Mutating a nanobody against a nucleoplasmin-like domain

The target is a nucleoplasmin-like domain-containing protein from Nyssaceae, possibly a single domain of it: MVFWGMEVQPGELSVCPMIRRGAKIYITQATLGDGPTEEKCILLCAGGRLRTPPIFLCSLPAGRKDSCPLNLEIDDEVIFSVAGERSIHISGFVRE

The starting binder is a nanobody: QVQLQESGGGLVQPGGSLRLSCAASGTNFKYSAMGWYRQAPGKERELVASIVSSGYPWYAESVEGRFTISRDNVKNTLYLQMNSLKPEDTAMYYCRDYLYDSWGQGTQVTVSS

Co-folded model of the target and the binder:
Amino acid sequence: MVFWGMEVQPGELSVCPMIRRGAKIYITQATLGDGPTEEKCILLCAGGRLRTPPIFLCSLPAGRKDSCPLNLEIDDEVIFSVAGERSIHISGFVRE
Amino acid sequence: QVQLQESGGGLVQPGGSLRLSCAASGTNFKYSAMGWYRQAPGKERELVASIVSSGYPWYAESVEGRFTISRDNVKNTLYLQMNSLKPEDTAMYYCRDYLYDSWGQGTQVTVSS
Repeated sequence: MVFWGMEVQPGELSVCPMIRRGAKIYITQATLGDGPTEEKCILLCAGGRLRTPPIFLCSLPAGRKDSCPLNLEIDDEVIFSVAGERSIHISGFVRE
Repeated sequence: QVQLQESGGGLVQPGGSLRLSCAASGTNFKYSAMGWYRQAPGKERELVASIVSSGYPWYAESVEGRFTISRDNVKNTLYLQMNSLKPEDTAMYYCRDYLYDSWGQGTQVTVSS
């Protein structure tokens, strides 16, 4: 297993990168990035081969618990996005 | 407080076009993700199109190629351009702000001869 992480920036398109054939990304946590605002942020996931509509993965109210656990296995080019003013870091590992 | 007001609905013939607008106030619109939903009588409300803060759109298969979602972050307004309208598109159309989990009151679209 190898560490993997990605920062999802507000206002930007964040495509989950392709790993080597047969490898999968396992996402285990989302963590709110730094920022001055107390507004909540929402991590969204959409797209991929199934053309998934935007699904809320995690709502992060700033100034409270600023992270949430995830249990995602990704072998597809899904799109992550953030609603809110702060980035969200998604992390986990790669395994074959 | 977040307020969403839809407009632009009406009666139109099959094959016609309409442009819906959703004016937002009390929101941080630039950083919000937005969607258009519709509900026909006796049916459940369904997602028609959505757009994230970057401007990247998503469409339900039933409207792909006919509808275009867009946003104007200066005017804090969400749009839905509806072309090649069909009777099956007849519904009450609602806009939604995902960040604030807020809904408009809806605008009626009726497609009939």

Residues are numbered sequentially along each chain, not by an antibody scheme. The site includes the target's strand residues Lys40, Ile42, Phe56, Ile79 and Ser81, and its loop segments Pro10 to Leu13, Arg51 to Pro54, and Gly84 to Glu85. The nanobody meets it with all three binding loops, CDR1, CDR2 and CDR3.

Every structure and binding effect described here is computed, not measured. Each variant is made from, and compared with, the best design so far, called the reference.

1. Q: The binder's Ser53, in CDR2, hydrogen-bonds to the backbone of target Gly11. What does S53L do?

A: It is predicted to destabilize the complex greatly, and no reliable binding arrangement emerges. Leucine has no hydroxyl to make that bond and is probably too bulky to lie so near the target backbone.

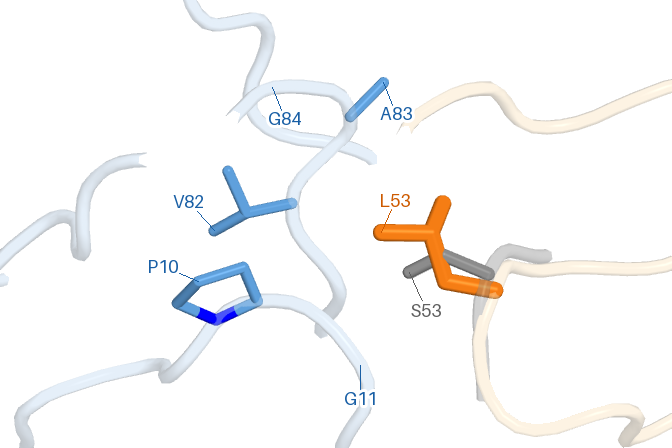
S53L, with the old side chain in gray, the new one in orange, and target residues including Gly11 and Val82 in blue. These views use one predicted model apiece and draw its polar contacts as dashes; a bond that most other predictions lack is treated as absent in the text.

2. Q: Tyr56, also in CDR2, rests against the target's Leu13 and Ile79. How does Y56I fare?

A: It comes out far behind in the prediction, with the nanobody's placement uncertain. Isoleucine is hydrophobic like those partners, but its short, branched shape may not cover them as a flat ring does.

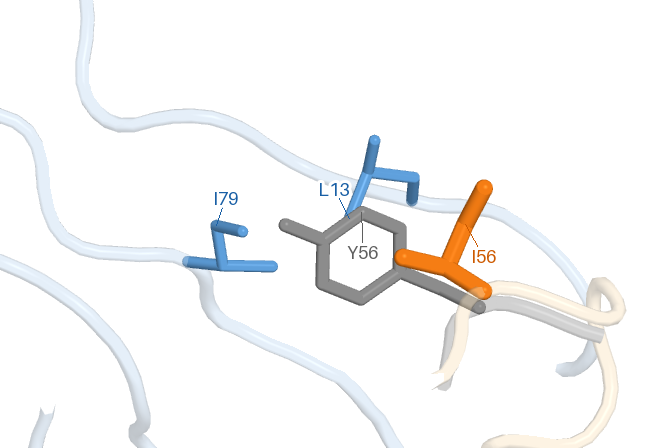
Y56I beside target Leu13 and Ile79.

3. Q: In CDR2, Ser50 touches target Pro54, while Trp58 lies along target Thr52 to Pro54 and hydrogen-bonds to the Arg51 backbone. In CDR3, Tyr98 meets target Phe56 and Tyr100 hydrogen-bonds to target Glu39. What follows from combining S50K, W58Y, Y98E and Y100N?

A: The set is predicted to weaken binding sharply, and yields no dependable structure. Placing charges beside nonpolar partners and shrinking the tryptophan ring are plausible costs, but no single mutation can be blamed.

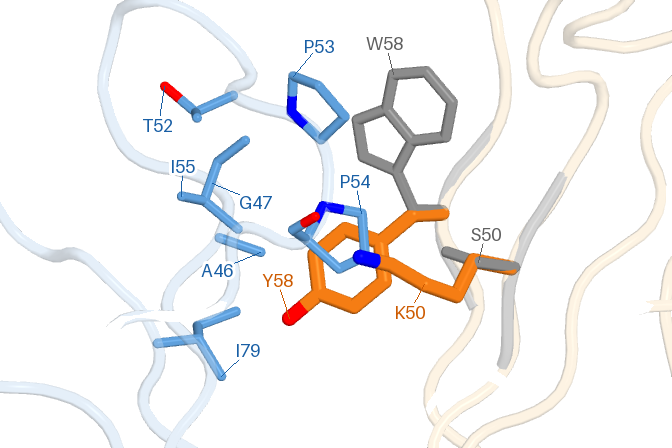
W58Y and S50K laid onto the reference's pose, near target Thr52, Pro53 and Pro54.

4. Q: Ser54 in CDR2 sits against target Gly11 and Glu12. What is the effect of S54R?

A: It is predicted to be severely damaging, and its contacts cannot be assigned reliably. Arginine could in principle pair with Glu12, but its bulk probably matters more this close to the target loop.

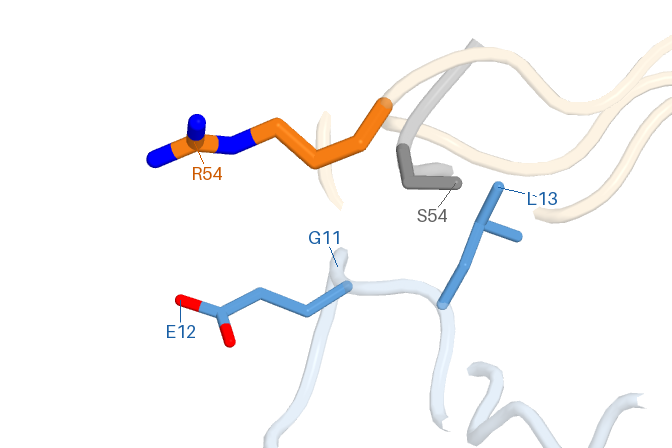
S54R beside target Gly11, Glu12 and Leu13.

5. Q: What if that same serine, against target Gly11 and Glu12, loses its side chain through S54G?

A: This is predicted to stabilize the complex, and the variant becomes the reference. Gly54 only grazes the loop, but the binder's Tyr31, Val52 and Tyr56 gain contacts with target Gly11, Pro54 and Ala46, respectively. Binder Tyr59 loses its backbone hydrogen bond to target Arg51. Glycine may let the neighboring side chains settle closer.

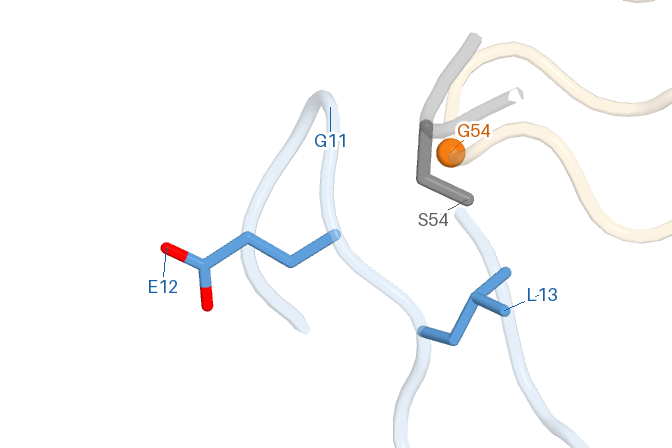
S54G beside target Gly11, Glu12 and Leu13.

6. Q: In this reference, binder Ser53 hydrogen-bonds to the backbone of target Val82. How does S53N compare?

A: It is inferior by the score. Asn53 keeps the bond and touches target Gly11, but binder Tyr31 loses its own contact with Gly11. The larger side chain may be nudging CDR1 aside.

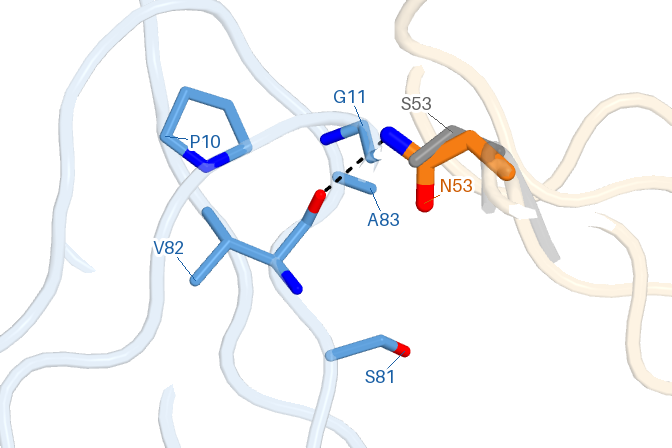
S53N with target Gly11, Ser81 and Val82.

7. Q: Tyr98 in CDR3 leans on target Phe56. What happens when Y98F removes its hydroxyl?

A: The mutation is predicted to weaken binding. Phe98 still meets Phe56, so the contacts leave the difference unexplained.

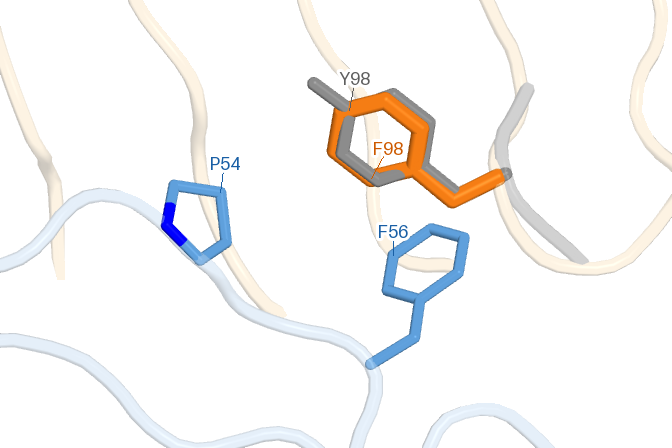
Y98F near target Pro54 and Phe56.

8. Q: And Y98H, which offers target Phe56 a smaller, polar ring in place of the tyrosine?

A: It comes out behind in the prediction. His98 retains the Phe56 contact, while binder Ser50 parts from target Pro54. Tyrosine's size and hydroxyl may both matter, since neither alternative ring matches it.

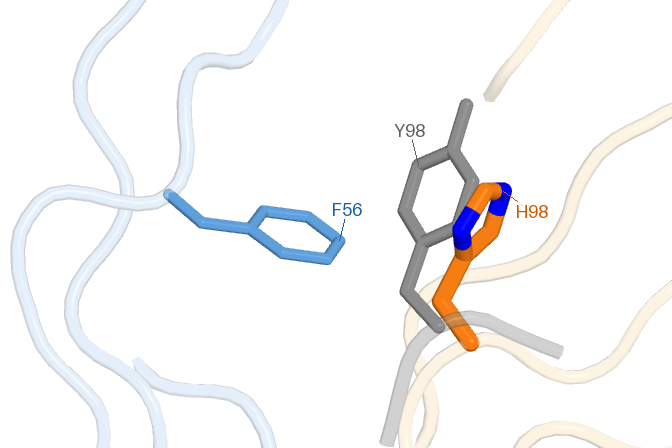
Y98H beside target Phe56.

9. Q: Binder Tyr56 now spans target Leu13, Ala46 and Ile79. Where does Y56S leave the design?

A: It is predicted to destabilize the complex. Ser56 reaches only Leu13, and the binder's Tyr31 and Val52 lose target Gly11 and Pro54, respectively. Together with the isoleucine result, this suggests that the patch prefers a ring.

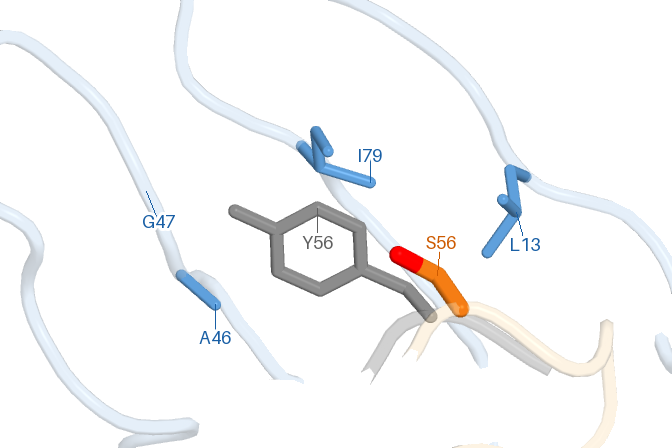
Y56S with target Leu13, Ala46 and Ile79.

10. Q: Binder Ser50 touches target Pro54, and binder Val52 touches target Pro54 and Ser81. Binder Tyr56 covers the patch just described, and Tyr100 in CDR3 now only brushes target Glu39. What do S50T, V52L, Y56H and Y100T do together?

A: They are predicted to be advantageous, and all four pass into the reference. Thr50 keeps Pro54, Leu52 adds target Leu13, and His56 holds target Leu13 and Ile79 but not Ala46. Thr100 has no lasting partner. Elsewhere, framework Leu47 reaches target Pro53, and binder Trp58 gains a hydrogen bond to the target's Thr52 backbone. Fuller packing with a ring retained at 56 may explain the gain, though the individual contributions cannot be separated.

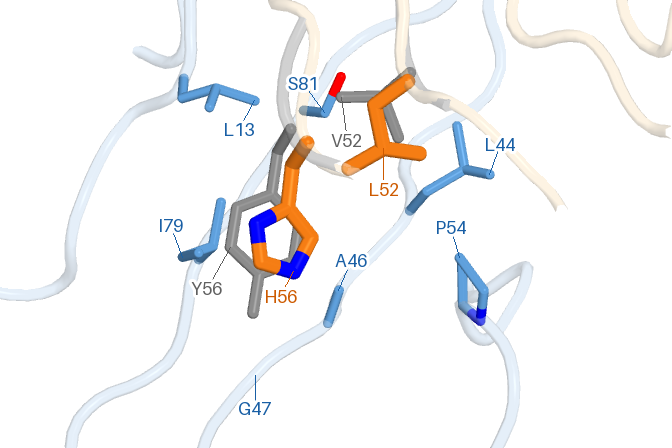
V52L and Y56H among target Leu13, Pro54, Ile79 and Ser81.

11. Q: Binder Leu52 contacts target Leu13, Pro54 and Ser81. What comes of L52F?

A: The variant is far inferior by the score. Phe52 adds target Leu44, Ala46 and Ile79, yet the binder's new Leu47 contact and Trp58 bond vanish, and Leu99 in CDR3 no longer lies against target Lys40. The ring probably props the surfaces apart, so a local gain in contact costs the wider interface.

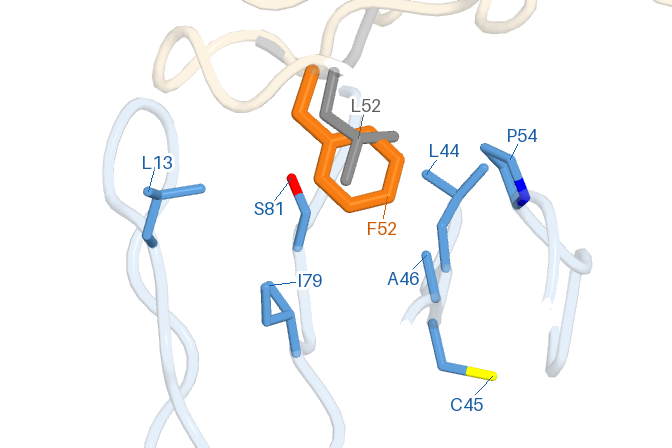
L52F among target Leu13, Leu44, Ala46, Pro54, Ile79 and Ser81.

12. Q: In CDR1, Tyr31 contacts target Pro10, Gly11, Gly84 and Glu85, and shares a backbone hydrogen bond with Gly84. Its neighbors Ser32 and Ala33 skim target Ala83, with Ala33 also near target Leu44, while Thr50 in CDR2 touches target Pro54. How do Y31F, S32A, A33G and T50I fare together?

A: They are predicted to be highly damaging, leaving no trustworthy model of the complex. Lost hydroxyls, a looser CDR1 or crowding at position 50 could each contribute.

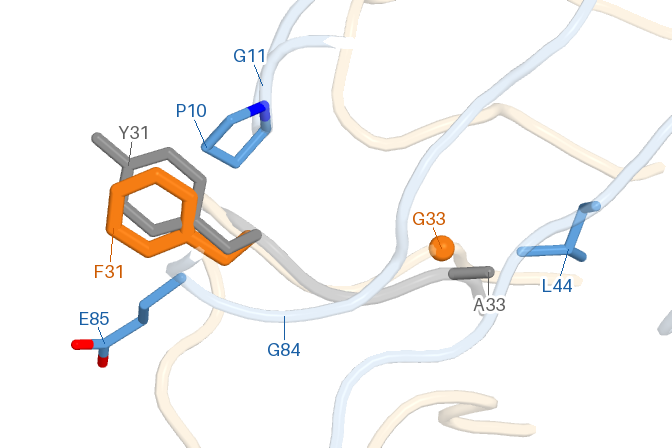
Y31F and A33G with target Pro10, Leu44, Gly84 and Glu85.

13. Q: Binder Gly54 makes only glancing contact with target Gly11, Glu12 and Leu13. What does restoring serine through G54S do?

A: It is predicted to strengthen binding and is carried into the reference. Ser54 nestles against Glu12 and Leu13, although the binder's Tyr31 loses target Gly11, its Leu52 loses target Leu13, and its Trp58 loses the bond to target Thr52. Glycine was preferred earlier, so the choice appears to depend on context, perhaps on how the mutated CDR2 neighbors seat the loop.

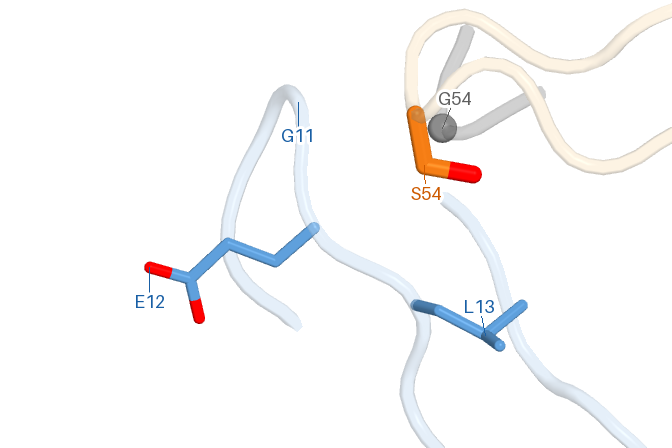
G54S beside target Gly11, Glu12 and Leu13.

14. Q: With binder Ser54 against target Glu12 and Leu13, what does S54N bring?

A: It comes out behind in the prediction. Asn54 keeps both partners and adds target Gly11, so lost contacts are not the explanation. As with arginine, size may be the difficulty.

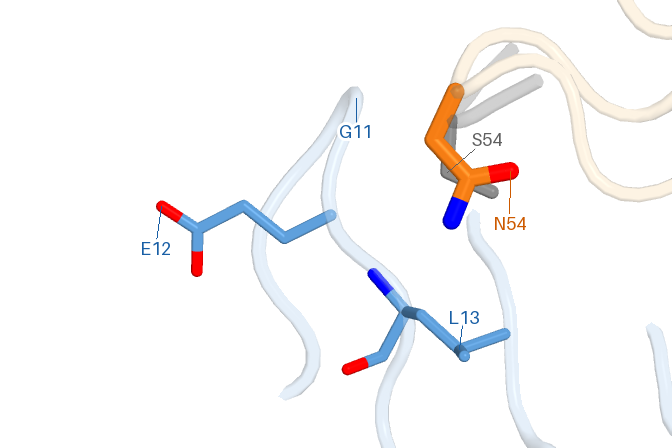
S54N beside target Gly11, Glu12 and Leu13.

15. Q: In CDR2, Thr50 and Leu52 share target Pro54, and Leu52 also meets target Ser81. The binder's Ser53 hydrogen-bonds to the target's Gly11 backbone, and its Tyr59 backbone to target Arg51. What is the result of T50S, L52F, S53D and Y59K?

A: The combination is predicted to destabilize the complex. Ser50 keeps Pro54, Phe52 spreads onto target Leu44, Ala46 and Ile79, and Asp53 adds a hydrogen bond to Ser81. Binder Trp58 regains its bond to target Thr52. However, Lys59 has no steady partner, and the binder's Leu47 and Ser54 lose target Pro53 and Leu13, respectively. Phenylalanine is a suspect, given its effect alone, but its share here is unknown.

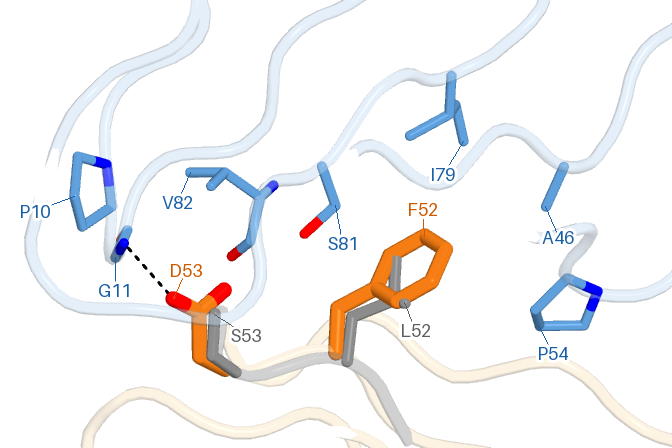
L52F and S53D with target Gly11, Ala46, Pro54, Ile79 and Ser81.

16. Q: Binder Tyr31 lies against target Pro10, Gly84 and Glu85. The binder's Thr50, Leu52 and Trp58 gather around target Pro54, with Trp58 also bonded to the target's Arg51 backbone. What happens with Y31L, T50S, L52V and W58Y?

A: They are predicted to weaken binding greatly, and the nanobody cannot be placed with any certainty. All four side chains shrink, which plausibly thins two contact patches at once.

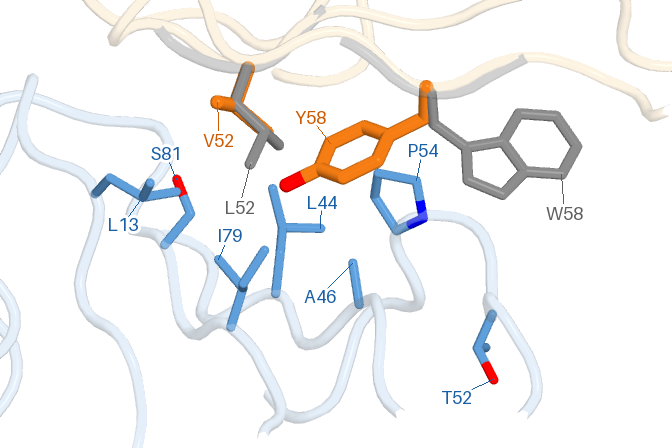
W58Y and L52V laid onto the reference's pose, near target Thr52, Pro54 and Ser81.

The best design is variant 13, which differs from the start by S50T, V52L, Y56H and Y100T. It comes out far ahead of the start in the prediction, with a confidently modelled interface.

Its sequence is: QVQLQESGGGLVQPGGSLRLSCAASGTNFKYSAMGWYRQAPGKERELVATILSSGHPWYAESVEGRFTISRDNVKNTLYLQMNSLKPEDTAMYYCRDYLTDSWGQGTQVTVSS

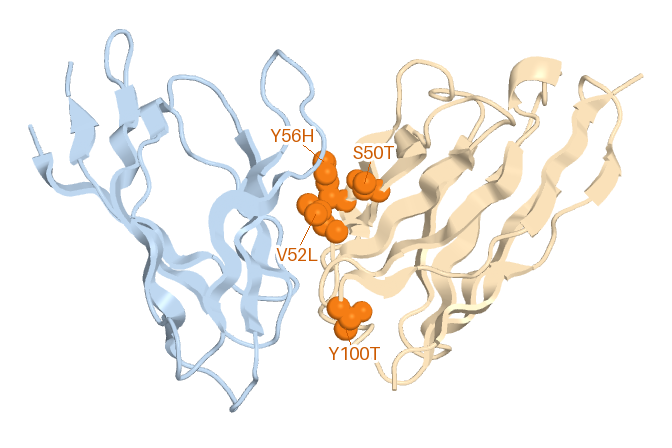
The whole final complex, with the target in pale blue, the binder in pale orange and the side chains that differ from the start as orange spheres.

Against this target, the predictions favor a closely fitted CDR2. Binder Trp58 provides a broad ring along target Thr52 to Pro54 and a hydrogen bond to the Arg51 backbone. The binder's medium-sized Thr50 and Leu52 flank Pro54, and a ring at its position 56, histidine or tyrosine, covers target Leu13 and Ile79. Binder positions 53 and 54 do best when small: serine at 53 bonds to the target backbone, and serine or glycine suits 54, depending on its neighbors.

Around this center, the favored design keeps Asn28 and Tyr31 at the target's Gly84 and Glu85 loop, Tyr98 on target Phe56, and Leu99 against target Lys40, Ile42 and Ala83. Its Leu47 meets target Pro53, while its Tyr59 backbone and a salt bridge from its Glu64 hold target Arg51. Of these outer positions, only 98 is tested alone, and tyrosine is preferred there.

The predictions disfavor larger side chains at binder positions 53 and 54, phenylalanine at 52, and loss of the ring at 56. Replacing the binder's Tyr31 or Trp58 also looks risky, though that evidence comes only from combined mutations.